The target is an RNase E/G thioredoxin-like domain-containing protein from a marine sediment metagenome.

Target sequence: MLRTSCSYCSGTGRVLSAETVSNMVLRKLEELCNTSRAEAVLLGVHPKVEENLSGAKMLLVKQLEKKGRKTIYIKSSKNIHIERIDVVAVGRLKEIKKIKQMFK

Starting minibinder: QSFRSAVRRAERVYRRAMAETGASARDRRRLARAIRRTRRRRRASERDFDTLMSLASKLIKANPDLFDEIMRAMIALVNANNQ

Predicted starting complex, target first:
């Protein structure tokens, strides 16, 4: 795994891959499921990260939902840097579902 | 950020948006009641949240440029309500 240095450039592999970031998303979700009592969470990621999560890794997301008794929503936007994982909102299921629905 | 500041932000954003889009007197009253109850209870009930989201949808439909500002205010309120 390569790590980017300072804010404008880095050494070899200047940006973490979408796959690496998707694994970091899984770790972040595990942390949220262990520490938050909210019914639901909405994450924001880059579209390539969301694409990576939508395959086989989605089974892992579903297992985390079950274990944490939590519904996990993921949205993407090109305006989110590929390495960034936004916890957009946490809250009651109906609140998070409606917020997610307002995004296209 | 505090719950009170999140409620004040939402009220300000919605009132401005309603003025810009010419919202009905009924919708202005719906906003005022929902905000008043939320402030009094120091928590947005599901019913009042539903009202706020219904109003958000109308305002954004009337002027899509309001999307970011309204959604930021609502997200801040939800996070304050659940933290």
């Amino acid at each position: 795994m390569l790590r980017t240095s300072c804010s404008y450039c880095s050494g070899t592999g200047r940006v973490l891959s979408a796959e690496t970031v998707s694994n970091m998303v899984l770790r972040k979700l595990e942390e949220l499921c262990n520490t938050s009592r909210a019914e639901a969470v909405l994450l924001g990621v880059h579209p390539k990260v969301e694409e990576n999560l939508s395959g086989a890794k989605m089974l892992l997301v579903k297992q985390l939902e079950k274990k944490g008794r939590k519904t996990i929503y993921i949205k993407s936007s090109k305006n989110i840097h590929i390495e960034r994982i936004d916890v957009v909102a946490v809250g009651r299921l109906k609140e998070i579902k409606k917020i997610k629905q307002m995004f296209k | 950020q505090s719950f009170r500041s999140a409620v004040r932000r939402a009220e300000r954003v919605y009132r401005r948006a309603m003025a810009e889009t010419g919202a009905s007197a009924r919708d202005r009253r719906r906003l005022a009641r929902a905000i008043r109850r939320t402030r009094r209870r120091r928590r947005a009930s599901e019913r009042d949240f539903d009202t706020l989201m219904s109003l958000a949808s109308k305002l954004i439909k009337a002027n899509p440029d309001l999307f970011d500002e309204i959604m930021r205010a609502m997200i801040a309120l939800v996070n304050a309500n659940n933290q």

All the structures and binding outcomes here are computed predictions, and none has been measured.

The first candidate carries N82H. In the binder's fourth helix, Asn82 rests against the target's Gly91 and hydrogen-bonds to its Glu95. Predicted binding is essentially unchanged, so the starting design remains the running best. Histidine keeps both contacts and also reaches the target's Val90 and Arg92, apparently for little gain.

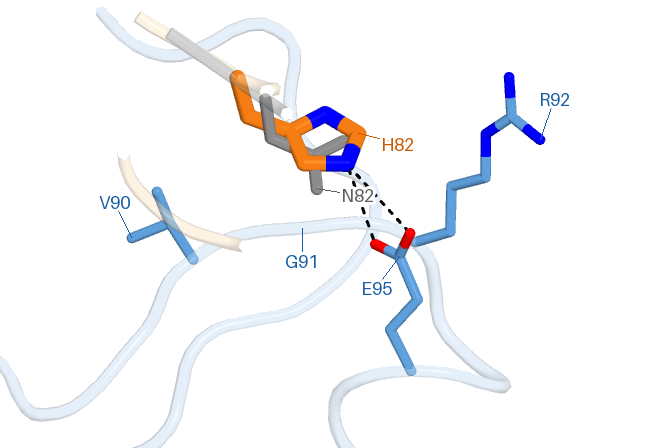
N82H, with the old side chain in gray, the new one in orange, and target residues Val90, Gly91, Arg92 and Glu95 in blue. Only one of the repeated predictions is pictured each time, with dashes for its possible hydrogen bonds; some don't hold up in repeat predictions, and the text doesn't count them.

A turn earlier in that helix, V78I enlarges a valine lying against the target's Glu95 and Ile99. The candidate comes out behind in the prediction. The model cannot place it reliably on the target, but one possibility is that the site lacks room for another carbon.

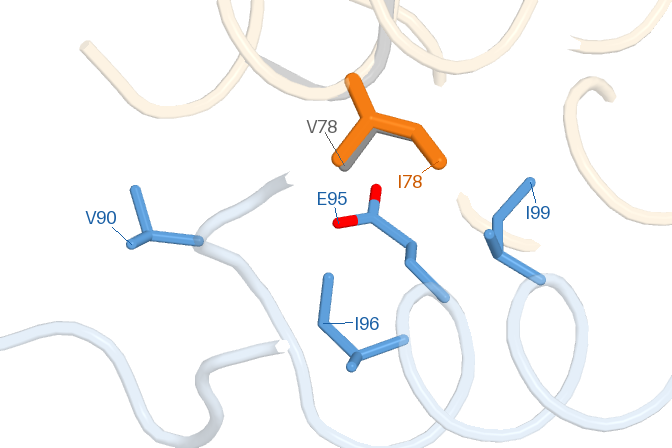
V78I beside the target's Val90, Glu95, Ile96 and Ile99.

I75V trims a fourth-helix isoleucine that nestles among the target's Val88, Ile99 and Phe103. Predicted binding is reduced, and no dependable pose emerges. Valine is just as nonpolar in character but shorter, so it probably fills this hydrophobic patch less well.

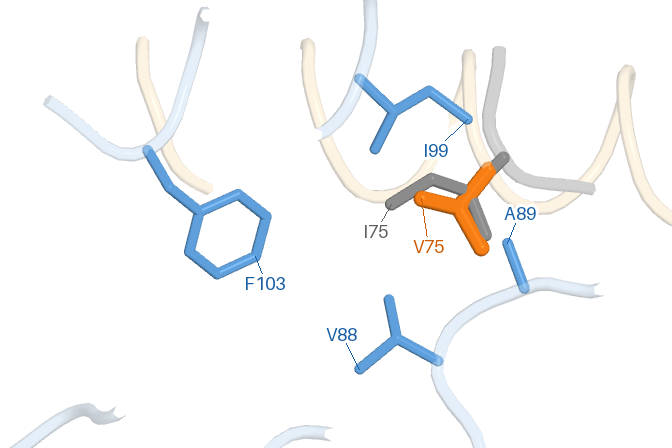
I75V among the target's Val88, Ala89, Ile99 and Phe103.

In the binder's third helix, D50N neutralizes Asp50, which has no consistent contact with the target in the starting design. By the model, this candidate is less likely to bind. Its placement is uncertain and the contacts do not explain the loss, though the negative charge may attract nearby target lysines.

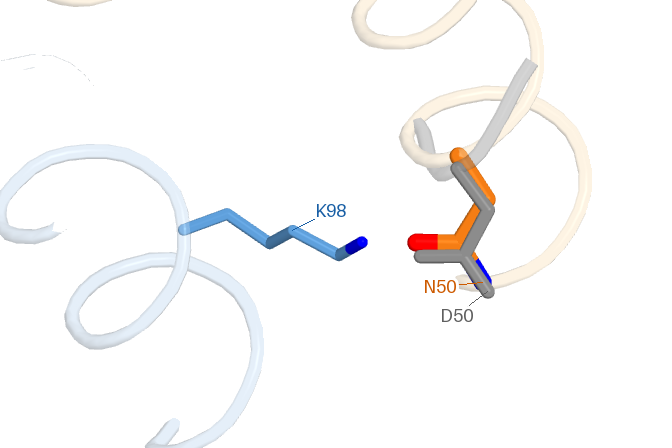
D50N with the target's Lys98.

M53Q, also in the third helix, puts glutamine in place of a methionine that touches the target's Lys98 and Met102. The mutation is predicted to be damaging. There is no trustworthy pose to inspect, but a polar amide is plausibly a poor partner for methionine and the hydrocarbon stem of lysine.

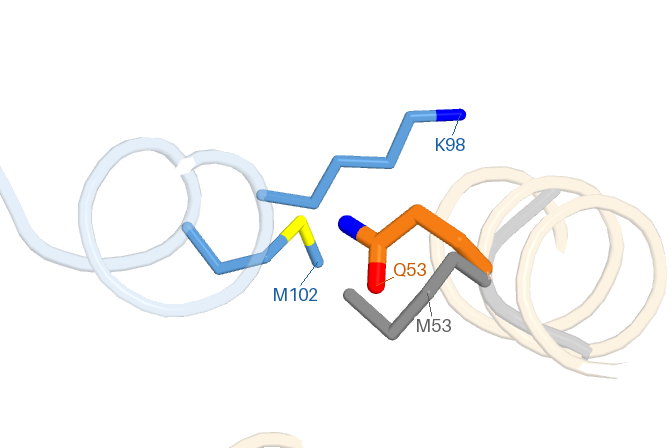
M53Q laid onto the earlier design's pose, with the target's Lys98 and Met102.

M71V shortens a fourth-helix methionine that leans on the target's Ile99 and Met102. This candidate falls behind in the prediction, with its position on the target unresolved. Short, branched valine probably cannot span the gap that flexible methionine does.

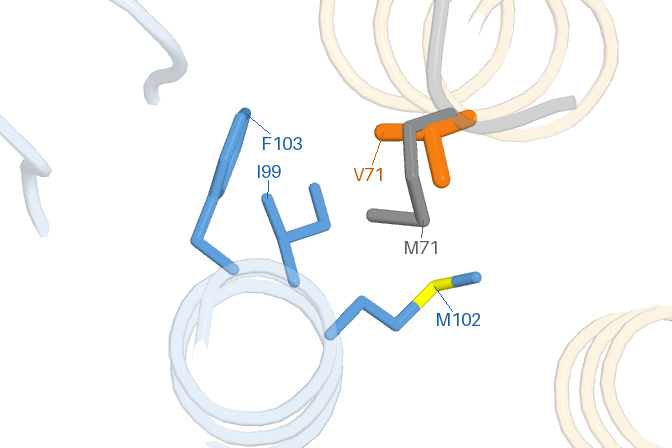
M71V facing the target's Ile99, Met102 and Phe103.

With V78F, an aromatic ring replaces the valine next to the target's Glu95 and Ile99. Predicted binding drops, and the model settles on no clear arrangement. Since isoleucine and phenylalanine both lose to valine, a size limit seems likely here.

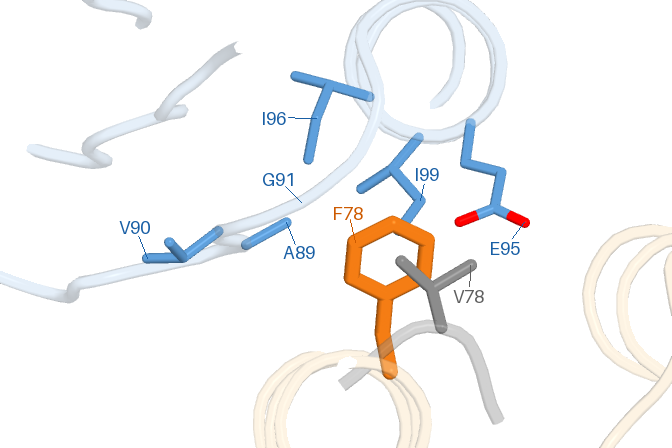
V78F with nearby target residues, including Val90, Glu95, Ile96 and Ile99.

N81M replaces a fourth-helix asparagine that hydrogen-bonds to the target's Glu95. Predicted binding is improved, and this candidate becomes the running best. Met81 only grazes Glu95, so the contacts offer no obvious explanation. Methionine favors helices more than asparagine does and may steady this end of the binder.

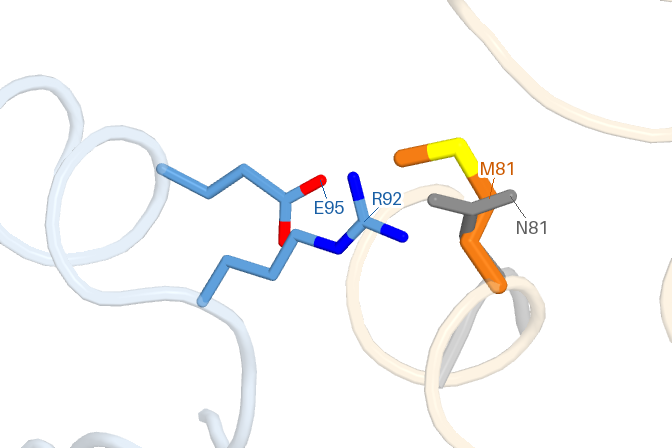
N81M near the target's Arg92 and Glu95.

D50E lengthens the binder's Asp50, which forms a salt bridge with the target's Lys98 now that N81M is in place. The model rates the candidate less likely to bind. Glu50 keeps the bridge and adds packing against that lysine, so charge alone seems insufficient. A longer, more mobile side chain may cost more to hold still.

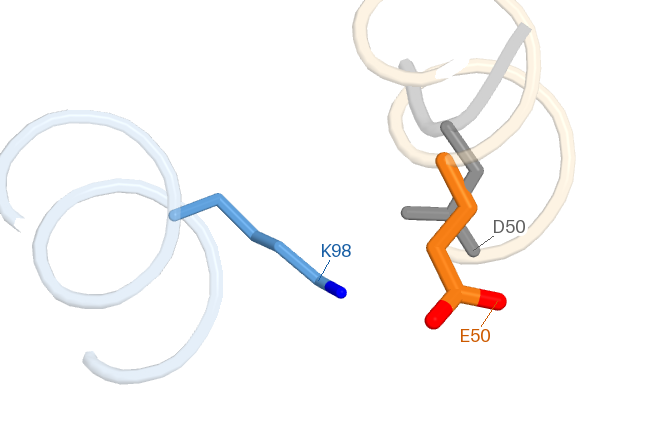
D50E opposite the target's Lys98.

E46D shortens a third-helix glutamate that lies along the target's Lys94 and forms a salt bridge with it. The candidate comes out ahead in the prediction, and E46D joins N81M in the running best. Asp46 still touches Lys94, though without the salt bridge in this structure, which leaves the gain unexplained by the contacts.

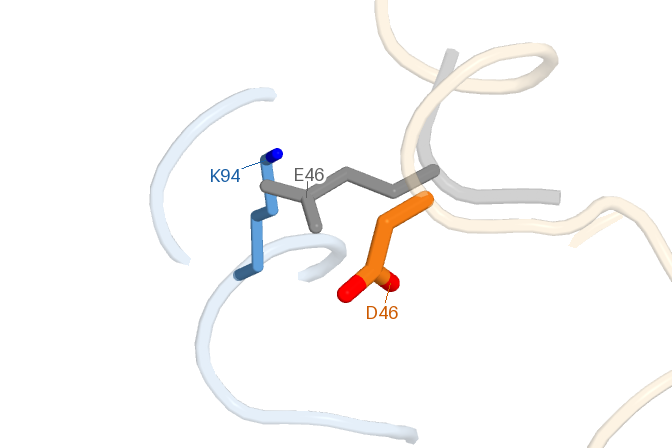
E46D alongside the target's Lys94.

D50P puts proline in place of Asp50, which now makes salt bridges to the target's Lys94 and Lys98. Predicted binding is sharply reduced. Pro50 has no lasting contact with the target. Besides removing the charge, proline lacks the backbone hydrogen that a helix needs for hydrogen bonding, so it may distort the third helix.

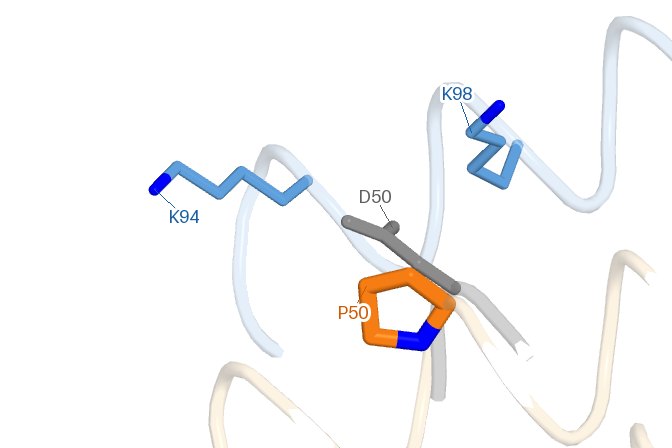
D50P with the target's Lys94 and Lys98.

Next door, F49L swaps leucine for a phenylalanine that sits against the target's Glu95 and Lys98. The prediction puts this candidate far behind, without a reliable pose. The broad ring probably covers the carbon stems of those charged side chains in a way that leucine cannot.

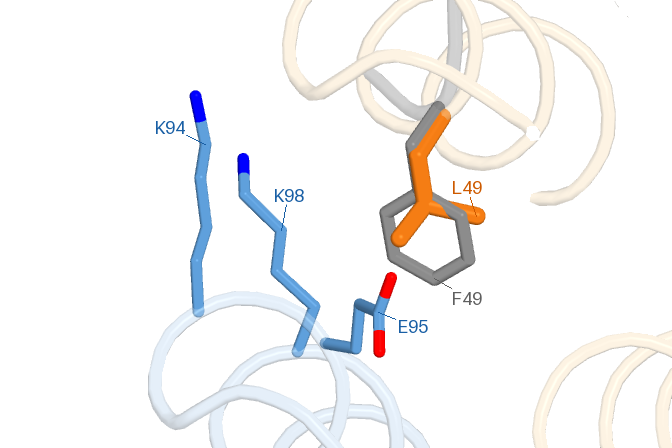
F49L laid onto the earlier design's pose, with the target's Lys94, Glu95 and Lys98.

S57K, farther along the third helix, replaces a serine that only brushes the target's Met102. The mutation is predicted to be advantageous and is carried forward with N81M and E46D. Lys57 now lies against Met102, suggesting that its long carbon chain supplies packing that serine is too short to provide.

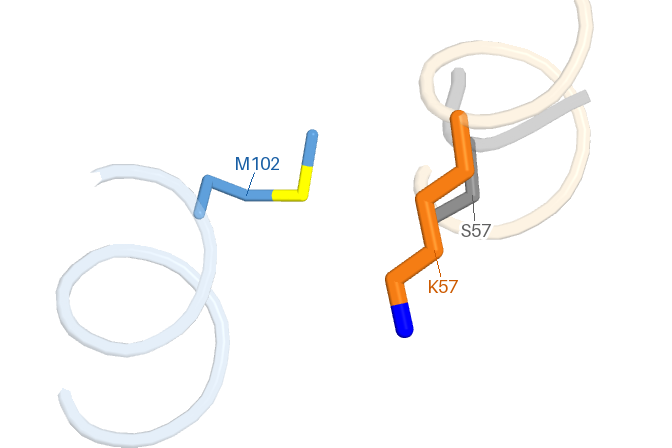
S57K next to the target's Met102.

N82L exchanges the binder's Asn82, still touching the target's Gly91 and hydrogen-bonded to its Glu95, for a nonpolar residue of similar size. By the model, the candidate is much less likely to bind. Leu82 contacts the target's Ala38, Val90 and Gly91 but loses the hydrogen bond. The tolerated histidine keeps that bond, so it probably matters more than extra packing.

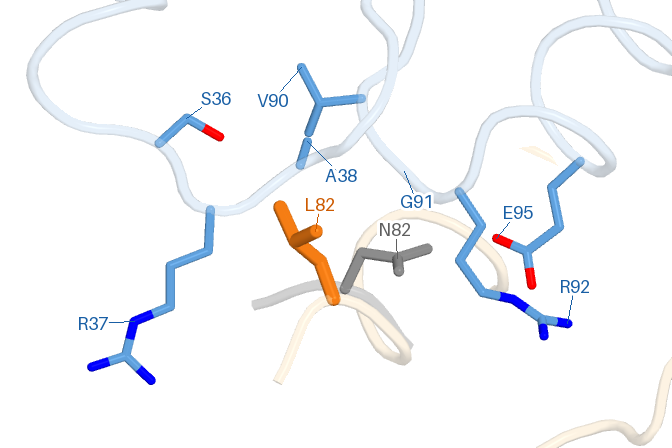
N82L amid target residues including Ala38, Val90, Gly91 and Glu95.

F49L is tried with Lys57 present, again removing the ring that meets the target's Glu95 and Lys98. Predicted binding falls steeply. Leu49 reaches Glu95 but not Lys98, and the binder's loop residue Arg43 stops resting against the target's Arg92. This supports the idea that leucine covers too little surface here.

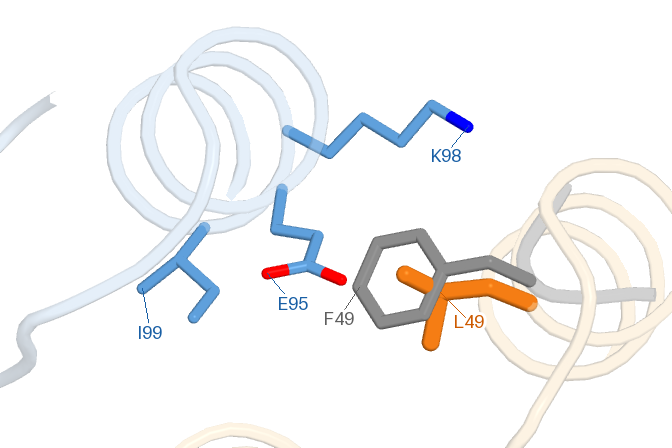
F49L with the target's Glu95, Lys98 and Ile99.

M81F introduces a ring where the binder's Met81 makes glancing contact with the target's Glu95. The candidate comes out behind in the prediction. Phe81 hardly reaches Glu95 either, and the binder's Asp46 gains a salt bridge to the target's Arg92, so the contacts do not account for the loss. Phenylalanine, like asparagine, may support the helix less well than methionine.

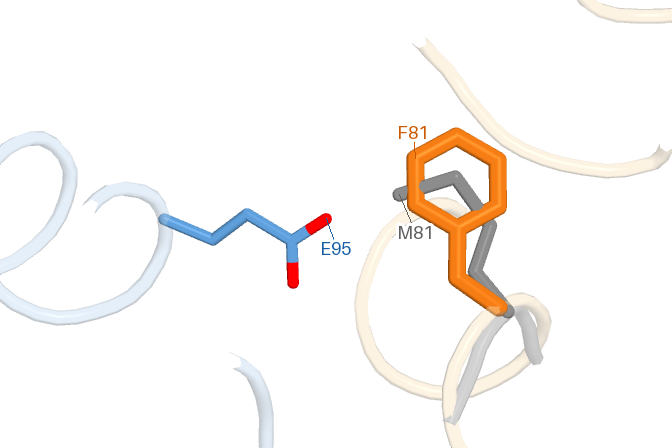
M81F near the target's Glu95.

F49R places a positive charge where the binder's Phe49 meets the target's Glu95 and Lys98. It is predicted to be severely damaging. Arg49 forms a salt bridge with Glu95, but loses Lys98 and presses against the target's similarly charged Arg92. The binder's Arg43 gives up its contacts with Arg92 and Glu95, while its Asp46 pairs with Arg92 and its Met74 touches the target's Met102. Those gains apparently cannot offset the repulsion and the missing ring.

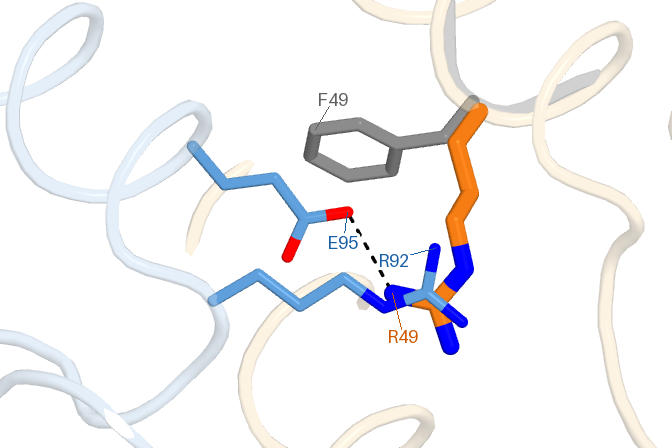
F49R with the old binder laid onto the new pose, showing the target's Arg92 and Glu95.

F49P substitutes proline for the same phenylalanine, with its contacts to the target's Glu95 and Lys98. Predicted binding is greatly reduced, and the model finds no convincing placement. As with leucine and arginine, losing the aromatic surface is a likely cause, and proline may also bend the helix.

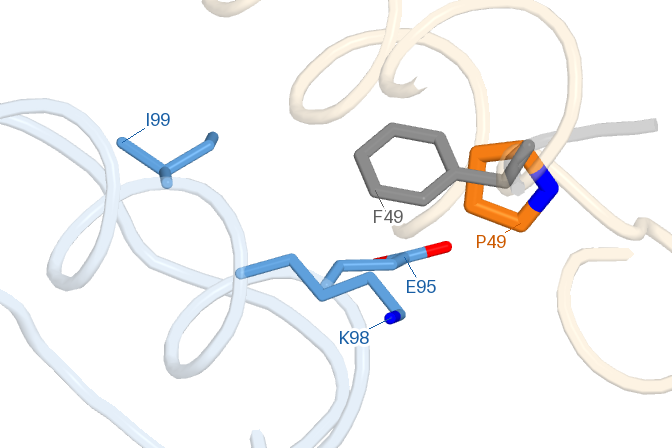
F49P laid onto the earlier design's pose, with the target's Glu95, Lys98 and Ile99.

The best design overall is E46D+S57K+N81M, which comes out far ahead of the starting binder in the prediction and has a confidently modelled interface.

Final sequence: QSFRSAVRRAERVYRRAMAETGASARDRRRLARAIRRTRRRRRASDRDFDTLMSLAKKLIKANPDLFDEIMRAMIALVNAMNQ

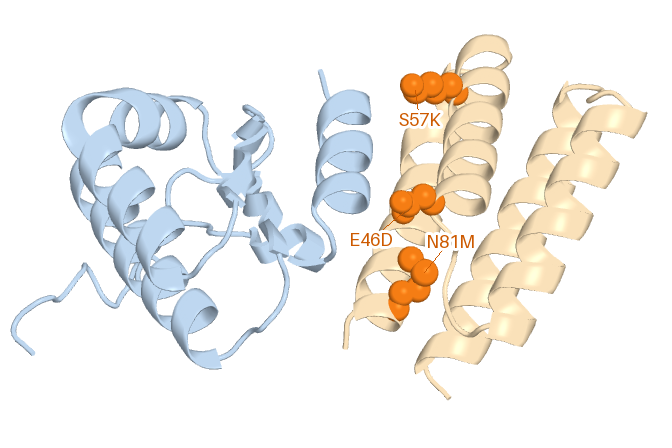
The whole final complex, with the target in pale blue, the binder in pale orange and the side chains changed by E46D+S57K+N81M as orange spheres.

Against this target, the predictions favor a closely fitted hydrophobic center. The binder's Phe67, Met71, Ile75 and Val78 together cover the target's Val88, Ile99, Met102 and Phe103, while the binder's Met53 and Lys57 add long side chains against Met102. Size appears to matter in both directions: positions 71 and 75 prefer their original residues to the smaller valine, while position 78 prefers valine to larger ones. Position 49 strongly favors phenylalanine, lying across the target's Glu95 and Lys98.

Around that center, the model favors specific polar partners. Short acidic residues at binder positions 46 and 50 pair with the target's Lys94 and Lys98 in the final complex, and the binder's Arg43 pairs with the target's Glu95. Position 82 does best with a side chain that can hydrogen-bond to that same glutamate. The binder's Asn79 hydrogen-bonds to the target backbone at Val88 and Val90, although, like Arg43 and Phe67, it is untested by mutation. Methionine is preferred at position 81 despite making little contact.

The predictions argue against replacing the binder's Phe49, making position 53 polar, trading the hydrogen bond at 82 for hydrophobic contact, and exchanging Asp50 for a neutral amide, a longer acid or, especially, proline.